Designing a minibinder against a Streptomyces ANTAR domain protein

The binder covered a largely helical surface of its target, an ANTAR domain-containing protein from an unclassified Streptomyces. Nonpolar side chains lay there among polar and charged ones, offering opportunities for packing, hydrogen bonds and salt bridges.

Target sequence, possibly one domain of the protein: MTAEDPDDLTEGCGRTPSVQEGAAAEAARMAEEIRQLREAVASHAAVDQAIGVLVALAHIDPTRGFGMLREVSQRSNTKLRNVAEQIVEWPSTGHLTDPVRRALLGALAAAGRTWTP

Starting binder, 81 residues: SLKLNIDNVRAIAKANGVDDEKEIDEFEKIIKEAEDKLKEEFGDDDDVDYDDKLDFMFDVLEDNGYPADARYEYIAYQLFV

Modelled complex:
Amino acid sequence: MTAEDPDDLTEGCGRTPSVQEGAAAEAARMAEEIRQLREAVASHAAVDQAIGVLVALAHIDPTRGFGMLREVSQRSNTKLRNVAEQIVEWPSTGHLTDPVRRALLGALAAAGRTWTP
Amino acid sequence: SLKLNIDNVRAIAKANGVDDEKEIDEFEKIIKEAEDKLKEEFGDDDDVDYDDKLDFMFDVLEDNGYPADARYEYIAYQLFV
């Protein structure tokens, strides 16, 4: 039975390499885009979870929580995602690097000062 | 490749409490300029890590005069995909 059409994957190895090369290049580009989108999703998930932790700890809204993450990242010279990942794990691990811990505790103290009165 | 979600700038700004149309117009202009600079710097080449592109985006926004406050940074972050 020769029901295979010319566009079958096995039929793509014929003497039309520019079409086959174009399809392979497009597939590679799409795979790389998927990888990059997965990284963006993972970064946003960590940051959003960390905002939730800060919202609960400091009694602030999500916008202020994001601002706190940015402040901690800048003051600790640590990438935003890395700060977020540390904060997400902190309740269970008890660990923050020293620069992140100092920056975070400073930011939380400032937020508590405005909350108290 | 990753980019700012320009088609939704106005809607997301309003959802985050930016109600002044002049302020939204100014922010939209800055976001469009930031996307142009991201494309110029990185193009469609994804060798650069997502987090490094994000840091570059924040630097571009700050350098192009949008107000440095948490609301605008958070809106820009939400637009960055």

All structures and effects described here were computed, with each design judged at its predicted interface, and none was measured. Each step altered the parent, meaning the best design up to that point, and was compared with it.

The first step, lysine in place of the binder's Tyr77, was expected to hurt binding. From the fourth helix, the tyrosine had hydrogen-bonded to the target's His44 and packed against His44, Val47 and Phe66. The lysine variant had no reliably predicted pose, perhaps because a flexible, charged chain could not supply the ring's broad surface.

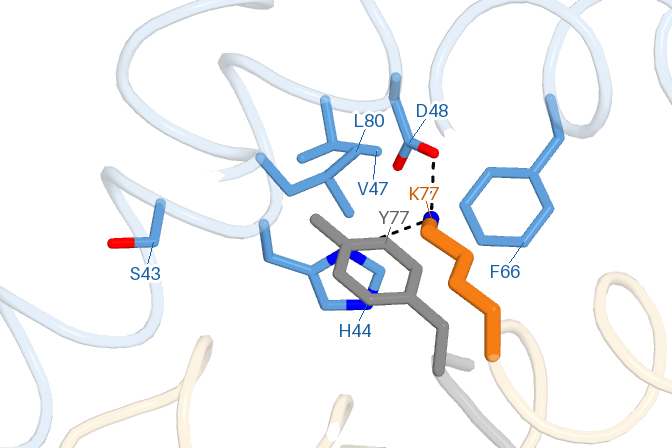
Lysine in place of Tyr77 near the target's His44, Val47 and Phe66, with the old side chain gray, the new one orange and target residues blue. In every panel, a dashed line is a polar contact in that particular model; the description keeps to bonds found in a majority of the models.

Serine in place of Tyr77 was expected to hurt badly. Again the model could not place the binder with confidence. Serine retained a hydroxyl, but was probably too short to reach the target's His44 or cover Val47 and Phe66.

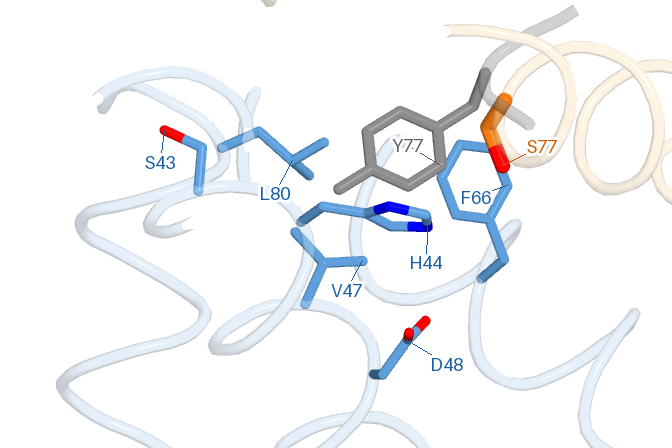
Serine in place of Tyr77, with the target's His44, Val47 and Phe66.

Lysine in place of the binder's Arg71, also in the fourth helix, was expected to make little difference. Both positive side chains only grazed the target's Thr63. Some packing by the binder's Leu2 and Asp46 disappeared at no evident cost, and the parent stayed.

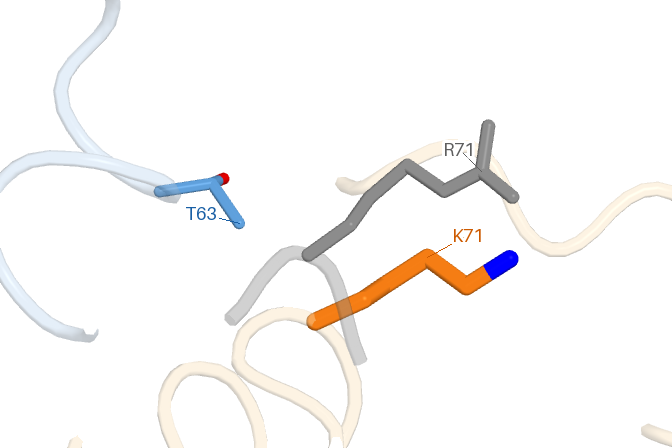
Lysine in place of Arg71, with the target's Thr63.

With arginine in place of Tyr77, the step was expected to hurt considerably. No dependable pose emerged. Arginine has a flat end that can donate hydrogen bonds, but it apparently made a poor stand-in for an aromatic ring against the target's Val47 and Phe66.

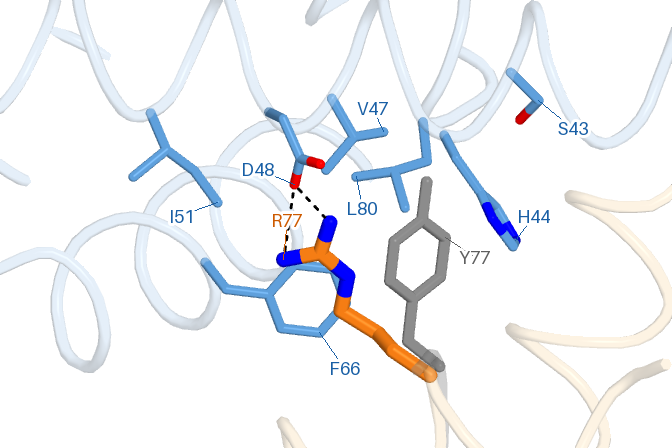
Arginine in place of Tyr77, with the target's His44, Val47, Asp48 and Phe66.

Glutamate in place of Tyr77 was expected to hurt. The binder's position was again uncertain, so no new contacts could be read. Since charges of both signs had fared poorly, the loss of tyrosine itself seemed the likelier cause.

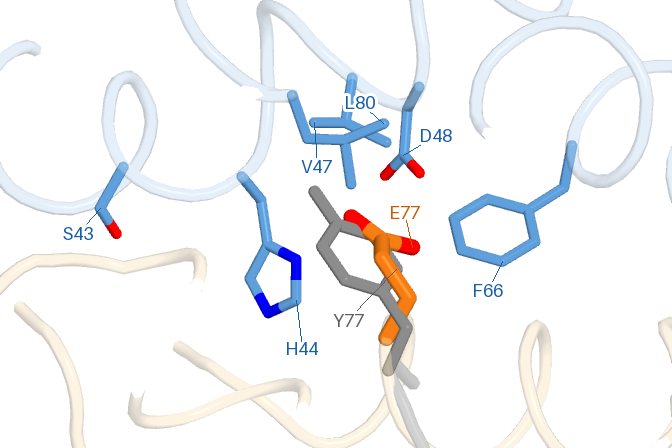
Glutamate in place of Tyr77, with the target's His44, Val47, Asp48 and Phe66.

Asparagine in place of the binder's Asp46 was expected to leave binding about the same. This loop aspartate had sat near the like-charged Glu32 of the target, packing against it and Gln36 and making a backbone hydrogen bond to Gln36. The neutral amide removed the charge pairing and hydrogen-bonded to Gln36, but the packing went, as did some by the binder's Leu2. Either the changes cancelled or this edge mattered little, and the parent was kept.

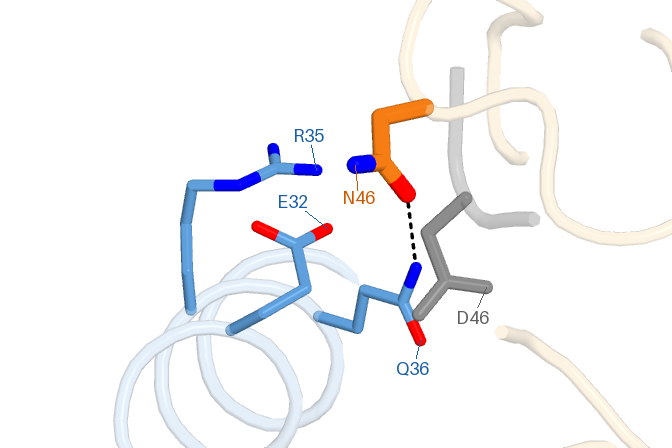
Asparagine in place of Asp46, with the target's Glu32, Arg35 and Gln36.

The next step put phenylalanine in place of the binder's Tyr50 and methionine in place of its Glu73, and together they were expected to help. Tyr50, in the third helix, had packed against the target's Ala40 and Ser43 and hydrogen-bonded to His44. Phenylalanine, lacking the hydroxyl, kept only the packing on Ser43. Glu73, in the fourth helix, had formed a salt bridge with the target's Arg70, whereas methionine just brushed Phe66 and Arg70.

These contacts did not explain the gain. Polar groups pay a price for leaving water, so nonpolar replacements may have cost less to bury, but neither substitution could be credited alone. Both were carried forward in the new parent.

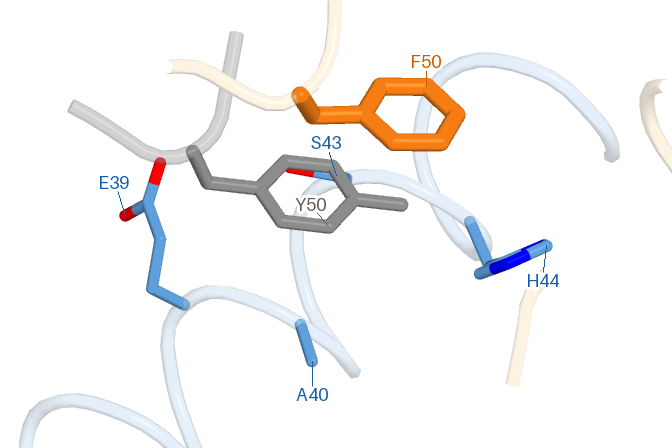
Phenylalanine in place of Tyr50, with the target's Ala40, Ser43 and His44.

Glutamate in place of the binder's Ala68 was expected to hurt substantially. The loop alanine had made only slight contact with the target's Arg70, and glutamate formed no lasting contact with the target despite that nearby positive charge. Instead the binder shifted. Its Asp51 gained a salt bridge to the target's Lys79, while its Phe50 and Tyr74 lost packing on the target's Ser43 and Pro62, respectively. The larger, charged side chain may have disturbed how the binder sat.

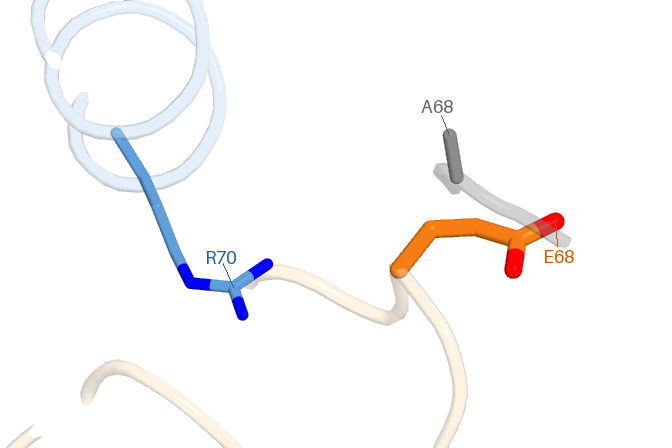
Glutamate in place of Ala68, with the target's Arg70.

Asparagine in place of the binder's Tyr74 was expected to hurt severely. This fourth-helix ring had rested against the target's Ile51, Pro62, Thr63 and Phe66, a mostly nonpolar patch. With asparagine there was no trustworthy pose, plausibly because a short polar amide could not cover that surface.

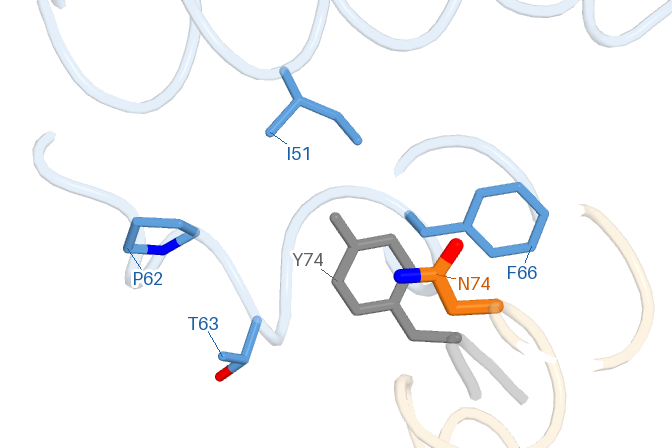
Asparagine in place of Tyr74, with the target's Ile51, Pro62, Thr63 and Phe66.

Arginine in place of Tyr77, now tried in the parent carrying Phe50 and Met73, was expected to hurt. Here the tyrosine hydrogen-bonded to the target's Asp48 and to both the side chain and backbone of His44. Arginine kept a hydrogen bond to His44, packed on Val47 and Phe66, and formed a salt bridge with Asp48. However, it lost the packing on His44 and the bond to its backbone, and contacts elsewhere rearranged. The salt bridge apparently did not make up for the tyrosine's fit.

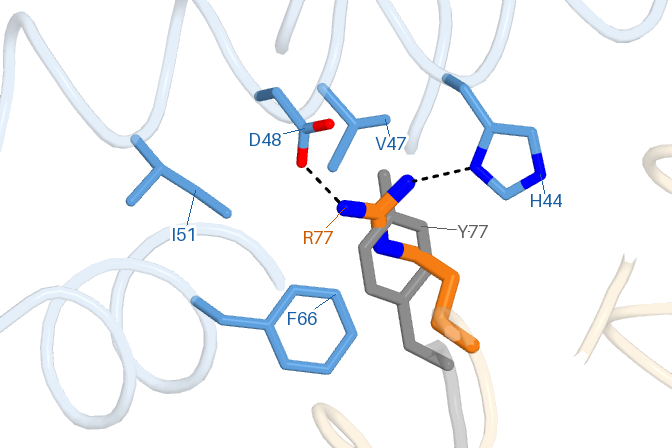
Arginine in place of Tyr77, with the target's His44, Val47, Asp48 and Phe66.

Methionine in place of the binder's Phe80 was expected to help. Both residues, in the loop at the chain's end, hydrogen-bonded through their backbone to the target's His44, and the binder's Leu2 lost its packing on the target's Ala40. Nothing in these contacts accounted for the improvement. Met80 joined the parent.

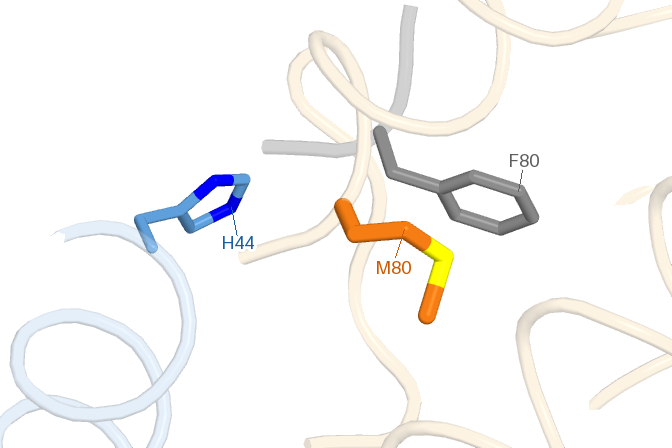
Methionine in place of Phe80, with the target's His44.

Leucine in place of Tyr74 was expected to hurt a great deal. The prediction no longer settled on a credible pose. Leucine is nonpolar, so the result suggested that the target's patch from Ile51 to Phe66 also called for the reach and flat shape of a ring.

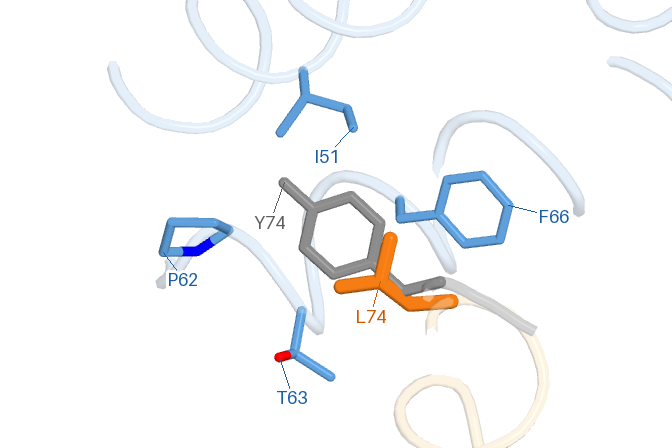
Leucine in place of Tyr74, with the target's Ile51, Pro62, Thr63 and Phe66.

For leucine in place of the binder's Met80, no appreciable change was expected. The backbone hydrogen bond to the target's His44 persisted, as suited a contact that needs no particular side chain. Elsewhere, the binder's Lys3 lost a salt bridge to the target's Glu33, and its Asp49 came near the target's like-charged Glu39. Methionine remained in the parent.

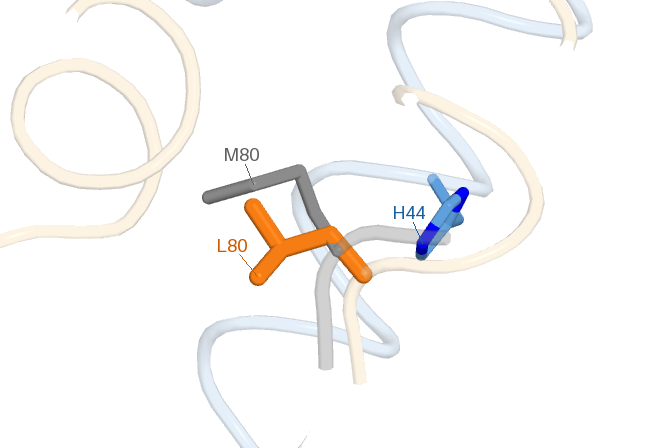
Leucine in place of Met80, with the target's His44.

A step with lysine in place of Tyr74 was expected to hurt greatly. Lysine formed a salt bridge with the target's Asp48 and still touched Phe66, but gave up Ile51, Pro62 and Thr63. The binder moved, and its Phe50 came away from the target's Ser43 and His44. Like the asparagine and leucine results, this suggested that the ring's broad packing helped hold the pose.

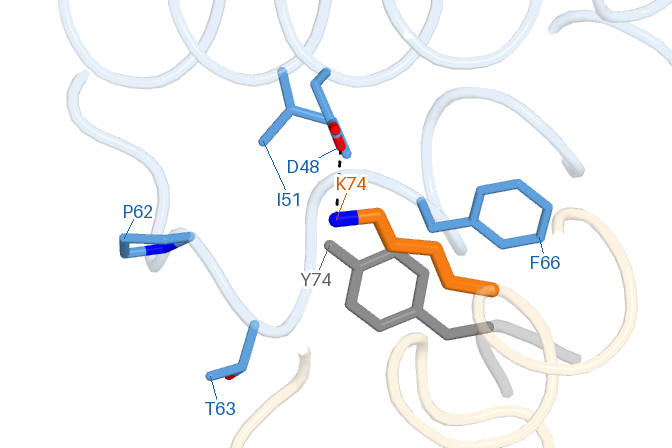
Lysine in place of Tyr74, with the target's Asp48, Ile51, Pro62, Thr63 and Phe66.

Tyrosine in place of the binder's Phe42, in the second helix, was expected to help. Neither ring made steady contact with the target, so the interface contacts offered no explanation. The added hydroxyl may have acted indirectly through the binder's own structure. Tyr42 was carried forward.

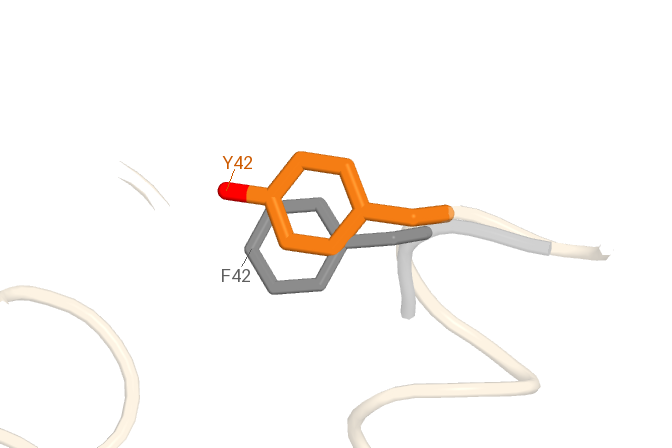
Tyrosine in place of Phe42, with no target residue close enough to be drawn.

Aspartate in place of the binder's Ala70, combined with tryptophan in place of its Tyr77, was expected to hurt. In the fourth helix, aspartate kept alanine's packing on the target's Thr63 and added contact with Gly67 and a salt bridge to Arg64. Tryptophan packed on the target's His44, Val47, Asp48 and Phe66 as tyrosine had, but made none of its hydrogen bonds. The binder's Asp49 also lost a salt bridge to the target's Lys79. This step alone could not separate the two substitutions.

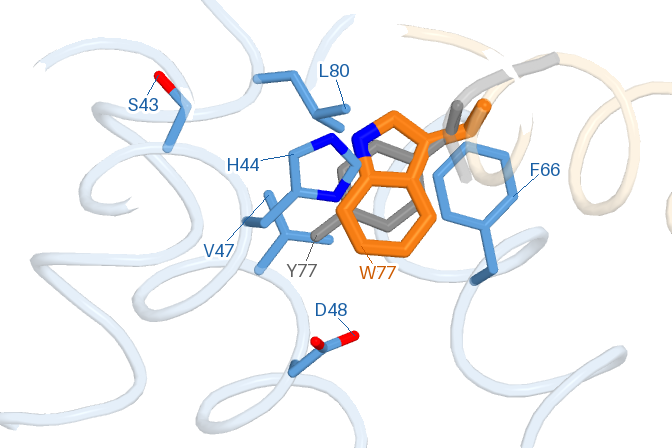
Tryptophan in place of Tyr77, with the target's His44, Val47, Asp48 and Phe66.

On its own, tryptophan in place of Tyr77 was expected to hurt heavily. It again kept the packing and lost the hydrogen bonds to the target's His44 and Asp48, while binder contacts around the target's Lys79 rearranged. An aromatic ring thus seemed insufficient without a well-placed hydroxyl. The milder result for the pair suggested that the binder's Asp70 had offset some of the loss, although it was never tried alongside Tyr77.

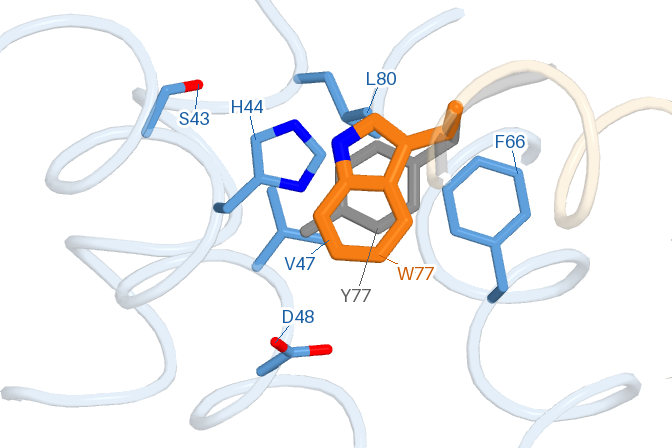
Tryptophan in place of Tyr77, with the target's Ser43, His44, Val47, Asp48 and Phe66.

The best design overall carried Tyr42, Phe50, Met73 and Met80. Its modelled interface was confident, and it was predicted to bind far better than the starting design.

Final binder: SLKLNIDNVRAIAKANGVDDEKEIDEFEKIIKEAEDKLKEEYGDDDDVDFDDKLDFMFDVLEDNGYPADARYMYIAYQLMV

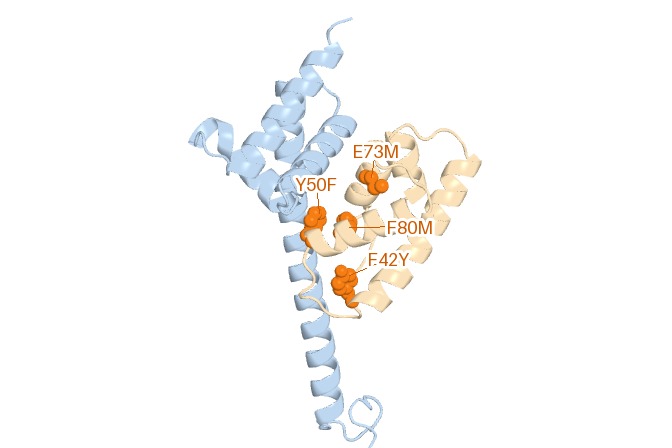
The whole final complex, with the target pale blue, the binder pale orange and side chains that differ from the start as orange spheres.

Above all, the predictions favored keeping two tyrosines on the binder's fourth helix. Tyr74 supplied a broad ring against the target's Ile51, Pro62, Thr63 and Phe66. Tyr77 combined packing on the target's Val47 and Phe66 with hydrogen bonds to His44 and Asp48. Around them in the best model, the binder's Phe58 lay against the target's Phe66 and Arg70, while its Asp49 and Glu62 formed salt bridges with the target's Lys79 and Arg70, respectively, though these positions were never varied.

The predictions also favored nonpolar Phe50 and Met73 as a pair, methionine or leucine at binder position 80, and tyrosine at position 42, away from the interface. Conservative substitutions at binder positions 46 and 71 were tolerated. They argued against glutamate at binder position 68 and against every replacement tried for Tyr74 or Tyr77, even those that gained a salt bridge to the target's Asp48.